# Antibody substitutions against a cyanobacterial DUF4926 protein

The target is a DUF4926 domain-containing protein from Cyanophyceae, possibly a single domain of it. Its site spans strands, loops and a helical segment, mixing hydrophobic side chains with charges of both signs.

Target sequence: MSTSVTEAFTGTIEFLDLEGGVWVLTTDQGQHYALFRAPQELLIEGLGVTIQGSLKSDMMTAAQVGEVLEVQSFTTQTP

Starting antibody Fv: VH: QVQLVQSGAEVKKPGASVKVSCKAFGYTFTMHLIHWVRQAPGQGLEWVGWIVAISDETNYAQKFQGRVTMTRDTSISTAYMELSRLRSDDTAVYYCARGPMSDLVADIWGQGTMVTVSS VL: DIQMTQSPSSVSASVGDRVTIACRASESVGLDLNWYQQRPGKAPQLLIYAASTLQSGVPSRFSGSGSGTDFTLTINSLQPEDFATYYCQQTRSPPFTFGGGTKLEIK

HC and LC mark the antibody's heavy and light chains, and numbering is sequential along each chain. All structures here are computed, so every effect on binding is a prediction rather than a measurement. Each step is compared with the baseline, the best design so far.

## 1. HC V52Y

Q: What happens when tyrosine replaces this CDR-H2 valine?

A: The substitution is expected to reduce affinity greatly. HC Val52 rests against target Phe36 and Met59, whereas the tyrosine variant has no reliable modeled pose. The ring may be too large for this hydrophobic spot, and valine stays.

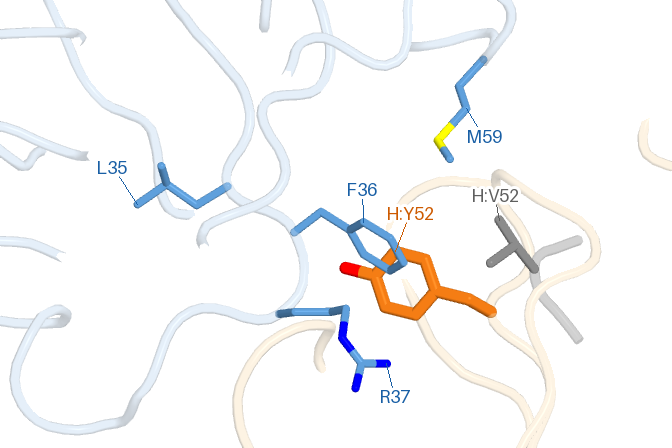
HC V52Y near target Phe36 and Met59, with the old side chain gray, the new one orange and target residues blue. Only one of the repeated predictions is pictured each time, with dashes for its possible hydrogen bonds; only those that persist from model to model count as bonds in the text.

## 2. HC S102L

Q: How does leucine fare in place of this CDR-H3 serine?

A: Leucine is expected to reduce affinity sharply. HC Ser102 lies against target Trp23 and forms backbone-to-backbone hydrogen bonds with target Arg37 and Ala38. The variant cannot be placed confidently, perhaps because extra bulk pushes the backbones apart. Serine is kept.

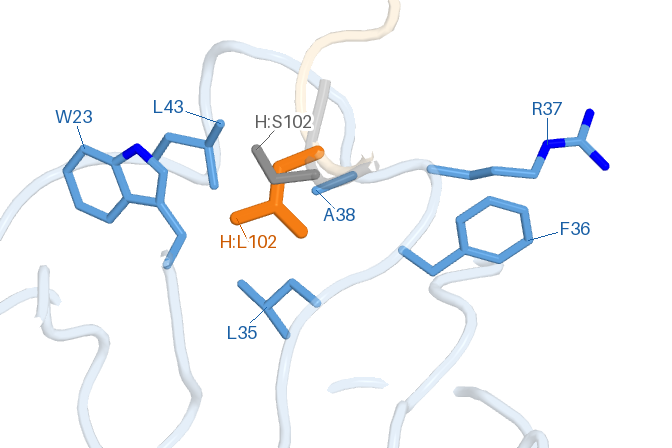
HC S102L overlaid on the baseline pose, with target Trp23, Arg37 and Ala38.

## 3. HC S102R

Q: What about arginine at the same position?

A: It too is expected to reduce affinity greatly, so the baseline stands. No dependable pose emerges, and a long, charged side chain plausibly fits poorly where serine meets target Trp23, close to the positive target Arg37.

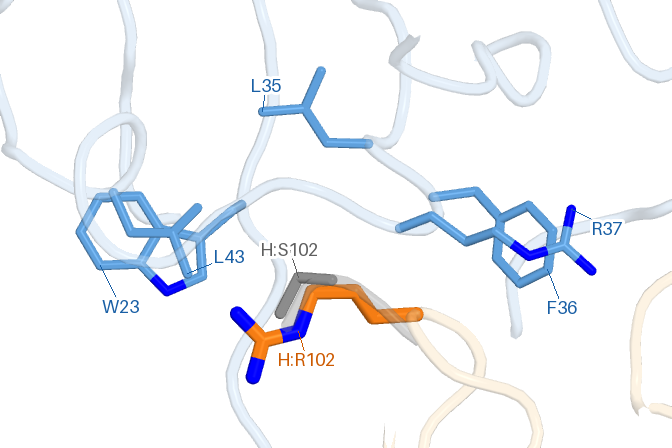
HC S102R with target Trp23, Phe36 and Arg37.

## 4. HC S55R

Q: What follows from exchanging this CDR-H2 serine for arginine?

A: The exchange is expected to reduce affinity substantially. HC Ser55 contacts target Asp58 and Met59. Arginine could in principle pair with the aspartate, but the modeled complex is uncertain, possibly for lack of room. Serine remains.

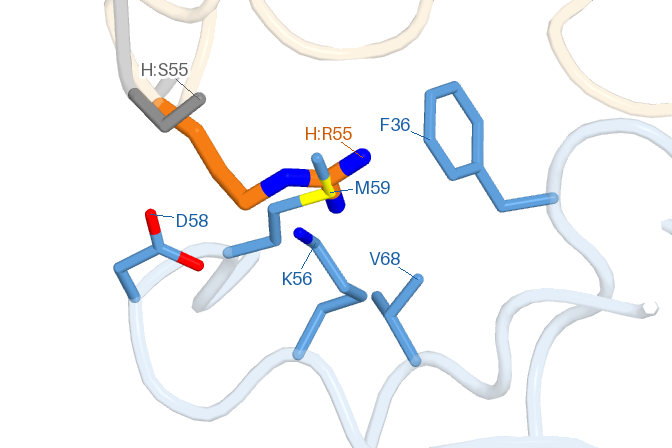
HC S55R overlaid on the baseline pose, with target Lys56, Asp58 and Met59.

## 5. LC D32Y

Q: How does tyrosine compare with this CDR-L1 aspartate?

A: Tyrosine is expected to reduce affinity and is set aside. LC Asp32 touches target Pro39 and hydrogen-bonds to the backbone of target Gln40, though it sits near the like-charged target Glu41. The variant's pose is unresolved; losing that bond may outweigh any relief from repulsion.

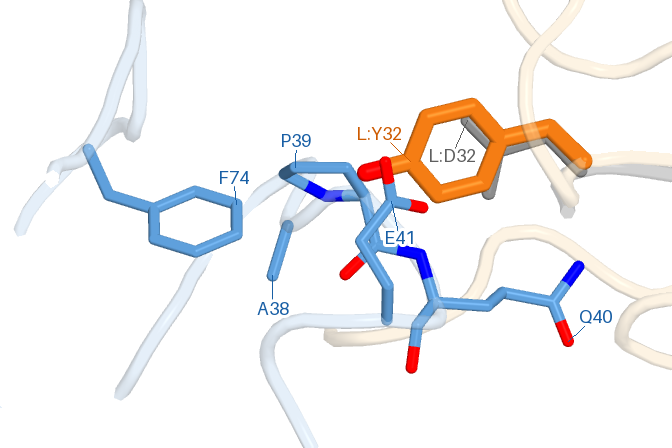
LC D32Y overlaid on the baseline pose, with target Pro39, Gln40 and Glu41.

## 6. LC L31D

Q: What if the neighboring CDR-L1 leucine becomes aspartate?

A: This is expected to reduce affinity steeply. LC Leu31 leans on target Glu41, and the variant yields no trustworthy pose. Aspartate probably trades that packing for repulsion between two acids, so leucine stays.

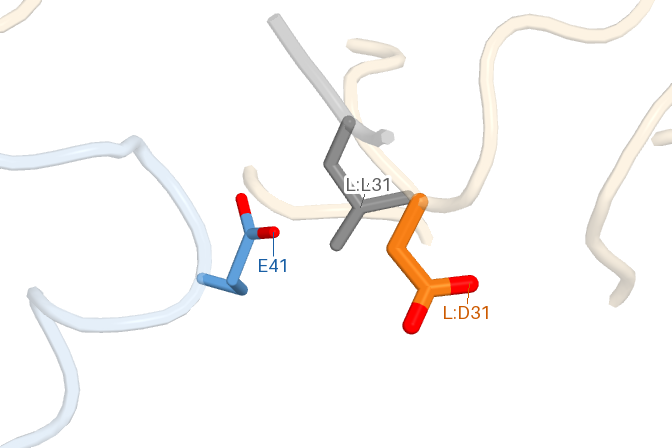
LC L31D with target Glu41.

## 7. LC A50L

Q: What does enlarging this CDR-L2 alanine to leucine do?

A: The larger residue is expected to reduce affinity greatly. LC Ala50 nestles against target Gln40 and hydrogen-bonds to it through its own backbone. Leucine may crowd the glutamine, although no reliable pose confirms this. Alanine is retained.

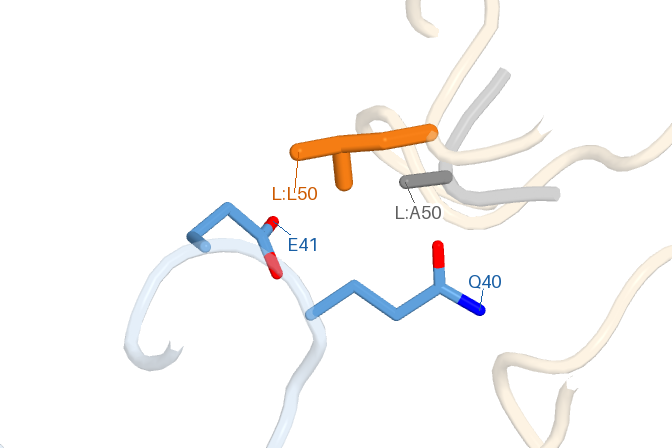
LC A50L with target Gln40 and Glu41.

## 8. HC V105Y

Q: How does the design respond to tyrosine at this CDR-H3 valine?

A: The substitution is expected to reduce affinity, leaving the baseline unchanged. HC Val105 only grazes target Gln40, and the variant's placement is uncertain, so the contacts do not explain the loss.

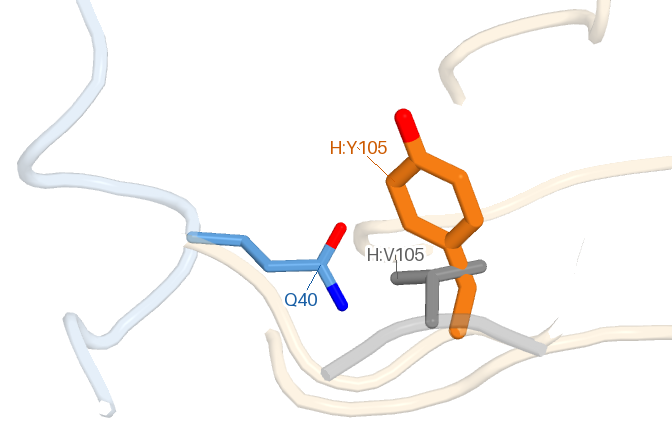
HC V105Y overlaid on the baseline pose, with target Gln40.

## 9. HC S102N

Q: What does asparagine do in place of HC Ser102?

A: It is expected to reduce affinity, though less severely than leucine or arginine. Again no convincing pose forms, suggesting that even a modest polar side chain is too big beside target Trp23. Serine stays.

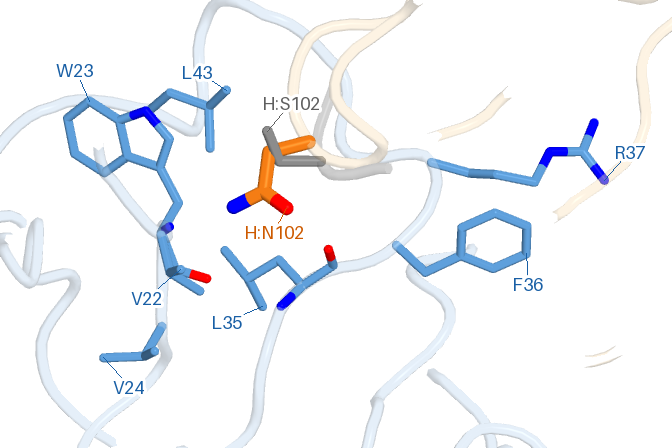
HC S102N overlaid on the baseline pose, with target Trp23, Leu35 and Arg37.

## 10. HC D103N

Q: What happens when this CDR-H3 aspartate becomes asparagine?

A: Asparagine is expected to enhance affinity greatly and enters the baseline. HC Asp103 sits against target Gln40 and Leu43, while the amide only brushes these and target Ala38. Hydrogen bonds from LC Asn34 and LC Ala50 to target Gln40 also disappear, so the contacts do not account for the gain. One possibility is that a neutral amide costs less to shield from water than a charge with no partner.

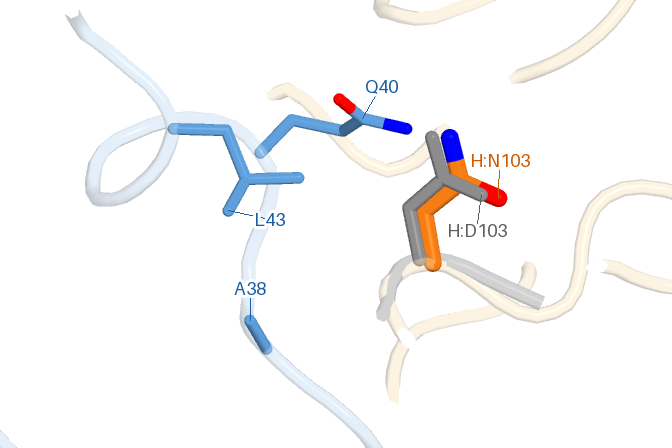
HC D103N with target Ala38, Gln40 and Leu43.

## 11. HC S102T

Q: On this new baseline, how does threonine compare with HC Ser102?

A: Threonine is expected to reduce affinity and is dropped. It preserves the contact with target Trp23 and both backbone hydrogen bonds, and also reaches target Leu43. Those contacts alone do not explain the loss, but every replacement tried here is larger than serine, which suggests tight space.

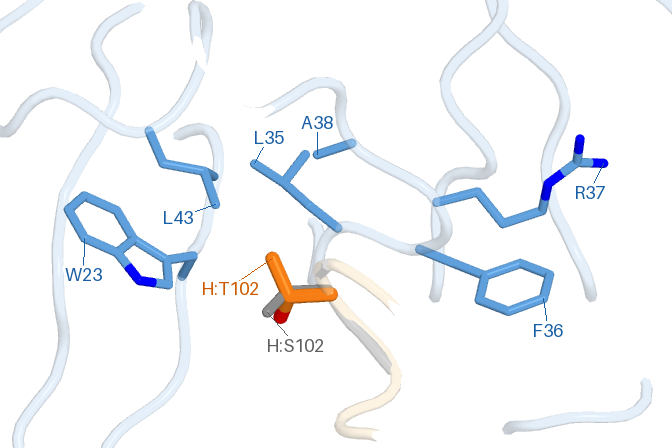
HC S102T with target Trp23, Arg37, Ala38 and Leu43.

## 12. LC D32Q

Q: What comes of putting glutamine in place of LC Asp32?

A: The change is expected to reduce affinity sharply. Glutamine only skims target Pro39, Gln40 and Glu41, losing the hydrogen bond to the target backbone, and LC Pro94 loses its packing against target Arg37. As with tyrosine, aspartate's fit seems to matter more than the nearby like charge. Aspartate remains.

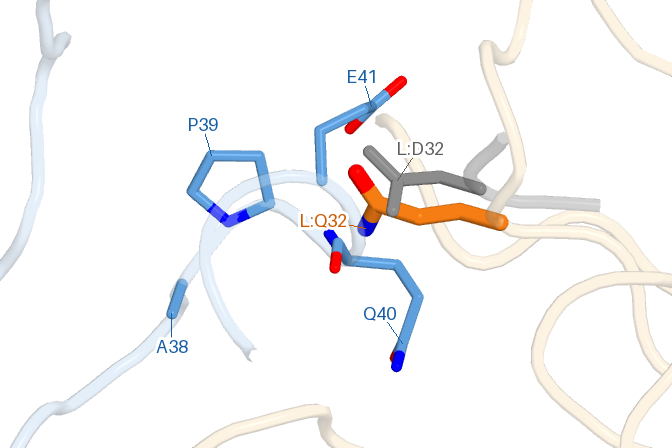
LC D32Q with target Pro39, Gln40 and Glu41.

## 13. HC P100F

Q: How does phenylalanine fare in place of this CDR-H3 proline?

A: It is expected to enhance affinity and is carried forward. HC Pro100 has no consistent target contact, whereas phenylalanine lies against target Gly20. Glycine leaves its backbone exposed, which may suit a flat ring. Elsewhere, HC Asn103 settles against target Gln40 and Leu43, while LC Pro94 loosens from target Arg37.

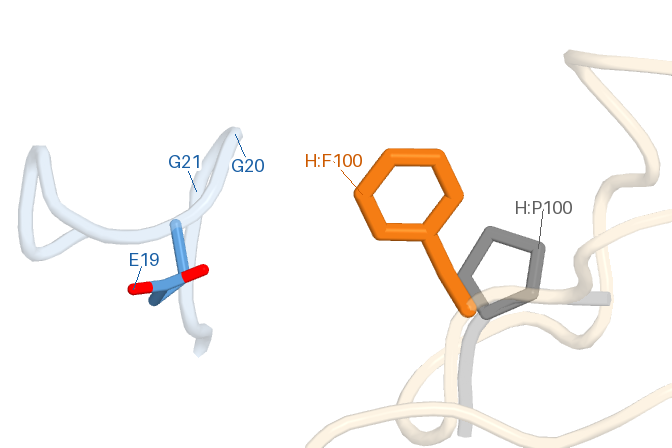
HC P100F with target Glu19, Gly20 and Gly21.

## 14. HC E57F

Q: What if phenylalanine replaces this CDR-H2 glutamate?

A: Here it is expected to reduce affinity greatly. HC Glu57 forms a salt bridge with target Lys56 and contacts target Met59, despite the nearby acidic target Asp58 and Glu70. The variant lacks a credible pose, plausibly because the salt bridge is gone. Glutamate is kept.

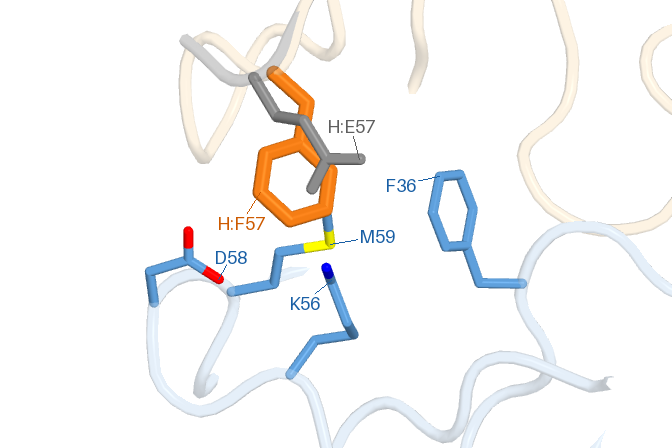
HC E57F overlaid on the baseline pose, with target Lys56, Asp58 and Met59.

## 15. LC P94E

Q: What does glutamate do in place of this CDR-L3 proline?

A: Glutamate is expected to enhance affinity and joins the baseline. LC Pro94 hardly reaches target Arg37, but glutamate forms a salt bridge with it, the likely source of the gain. New packing also appears between HC His32 and target Glu19, and between LC Asp32 and target Gln40.

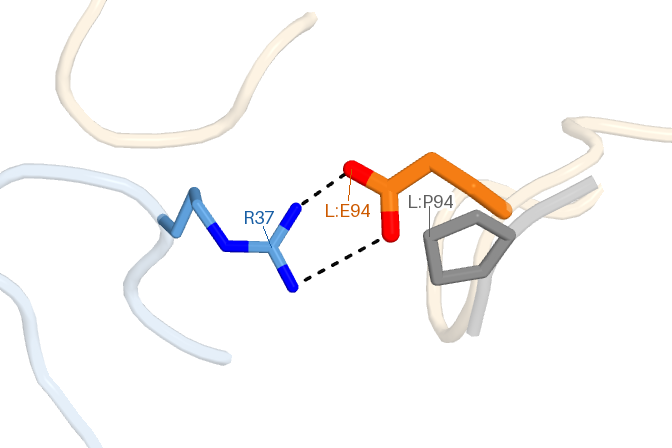
LC P94E with target Arg37.

## What the predictions favor

The best design overall carries HC D103N + HC P100F + LC P94E, which together are expected to enhance affinity greatly over the start.

Final sequence: VH: QVQLVQSGAEVKKPGASVKVSCKAFGYTFTMHLIHWVRQAPGQGLEWVGWIVAISDETNYAQKFQGRVTMTRDTSISTAYMELSRLRSDDTAVYYCARGFMSNLVADIWGQGTMVTVSS VL: DIQMTQSPSSVSASVGDRVTIACRASESVGLDLNWYQQRPGKAPQLLIYAASTLQSGVPSRFSGSGSGTDFTLTINSLQPEDFATYYCQQTRSEPFTFGGGTKLEIK

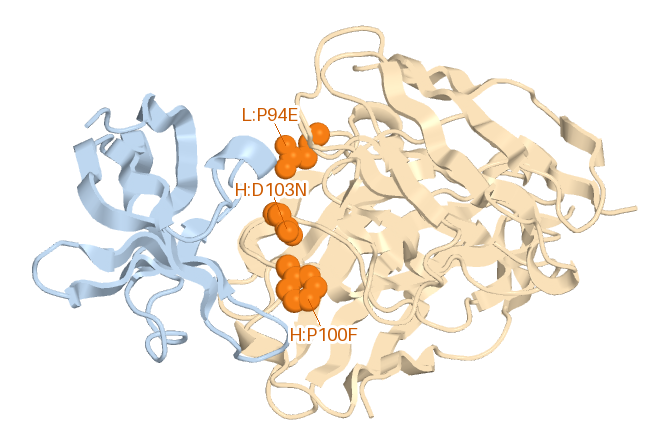
The final complex, with the target pale blue, the antibody pale orange and the side chains of HC D103N + HC P100F + LC P94E as orange spheres.

In CDR-H3, the predictions favor backbone pairing of HC Met101 and HC Ser102 with the target loop at Arg37, flanked by an aromatic ring at HC 100 and a neutral amide at HC 103. A compact hydrophobic residue at HC 52 suits target Phe36 and Met59.

Around this core, they favor complementary charges: HC Glu57 with target Lys56, LC Glu94 with target Arg37, and LC Arg92, which no step varies, with target Glu41. They also favor keeping LC Asp32 bonded to the backbone of target Gln40.

They argue against enlarging HC Ser102, adding bulk at HC 52, HC 55, HC 105 or LC 50, and placing an acid at LC 31 beside target Glu41.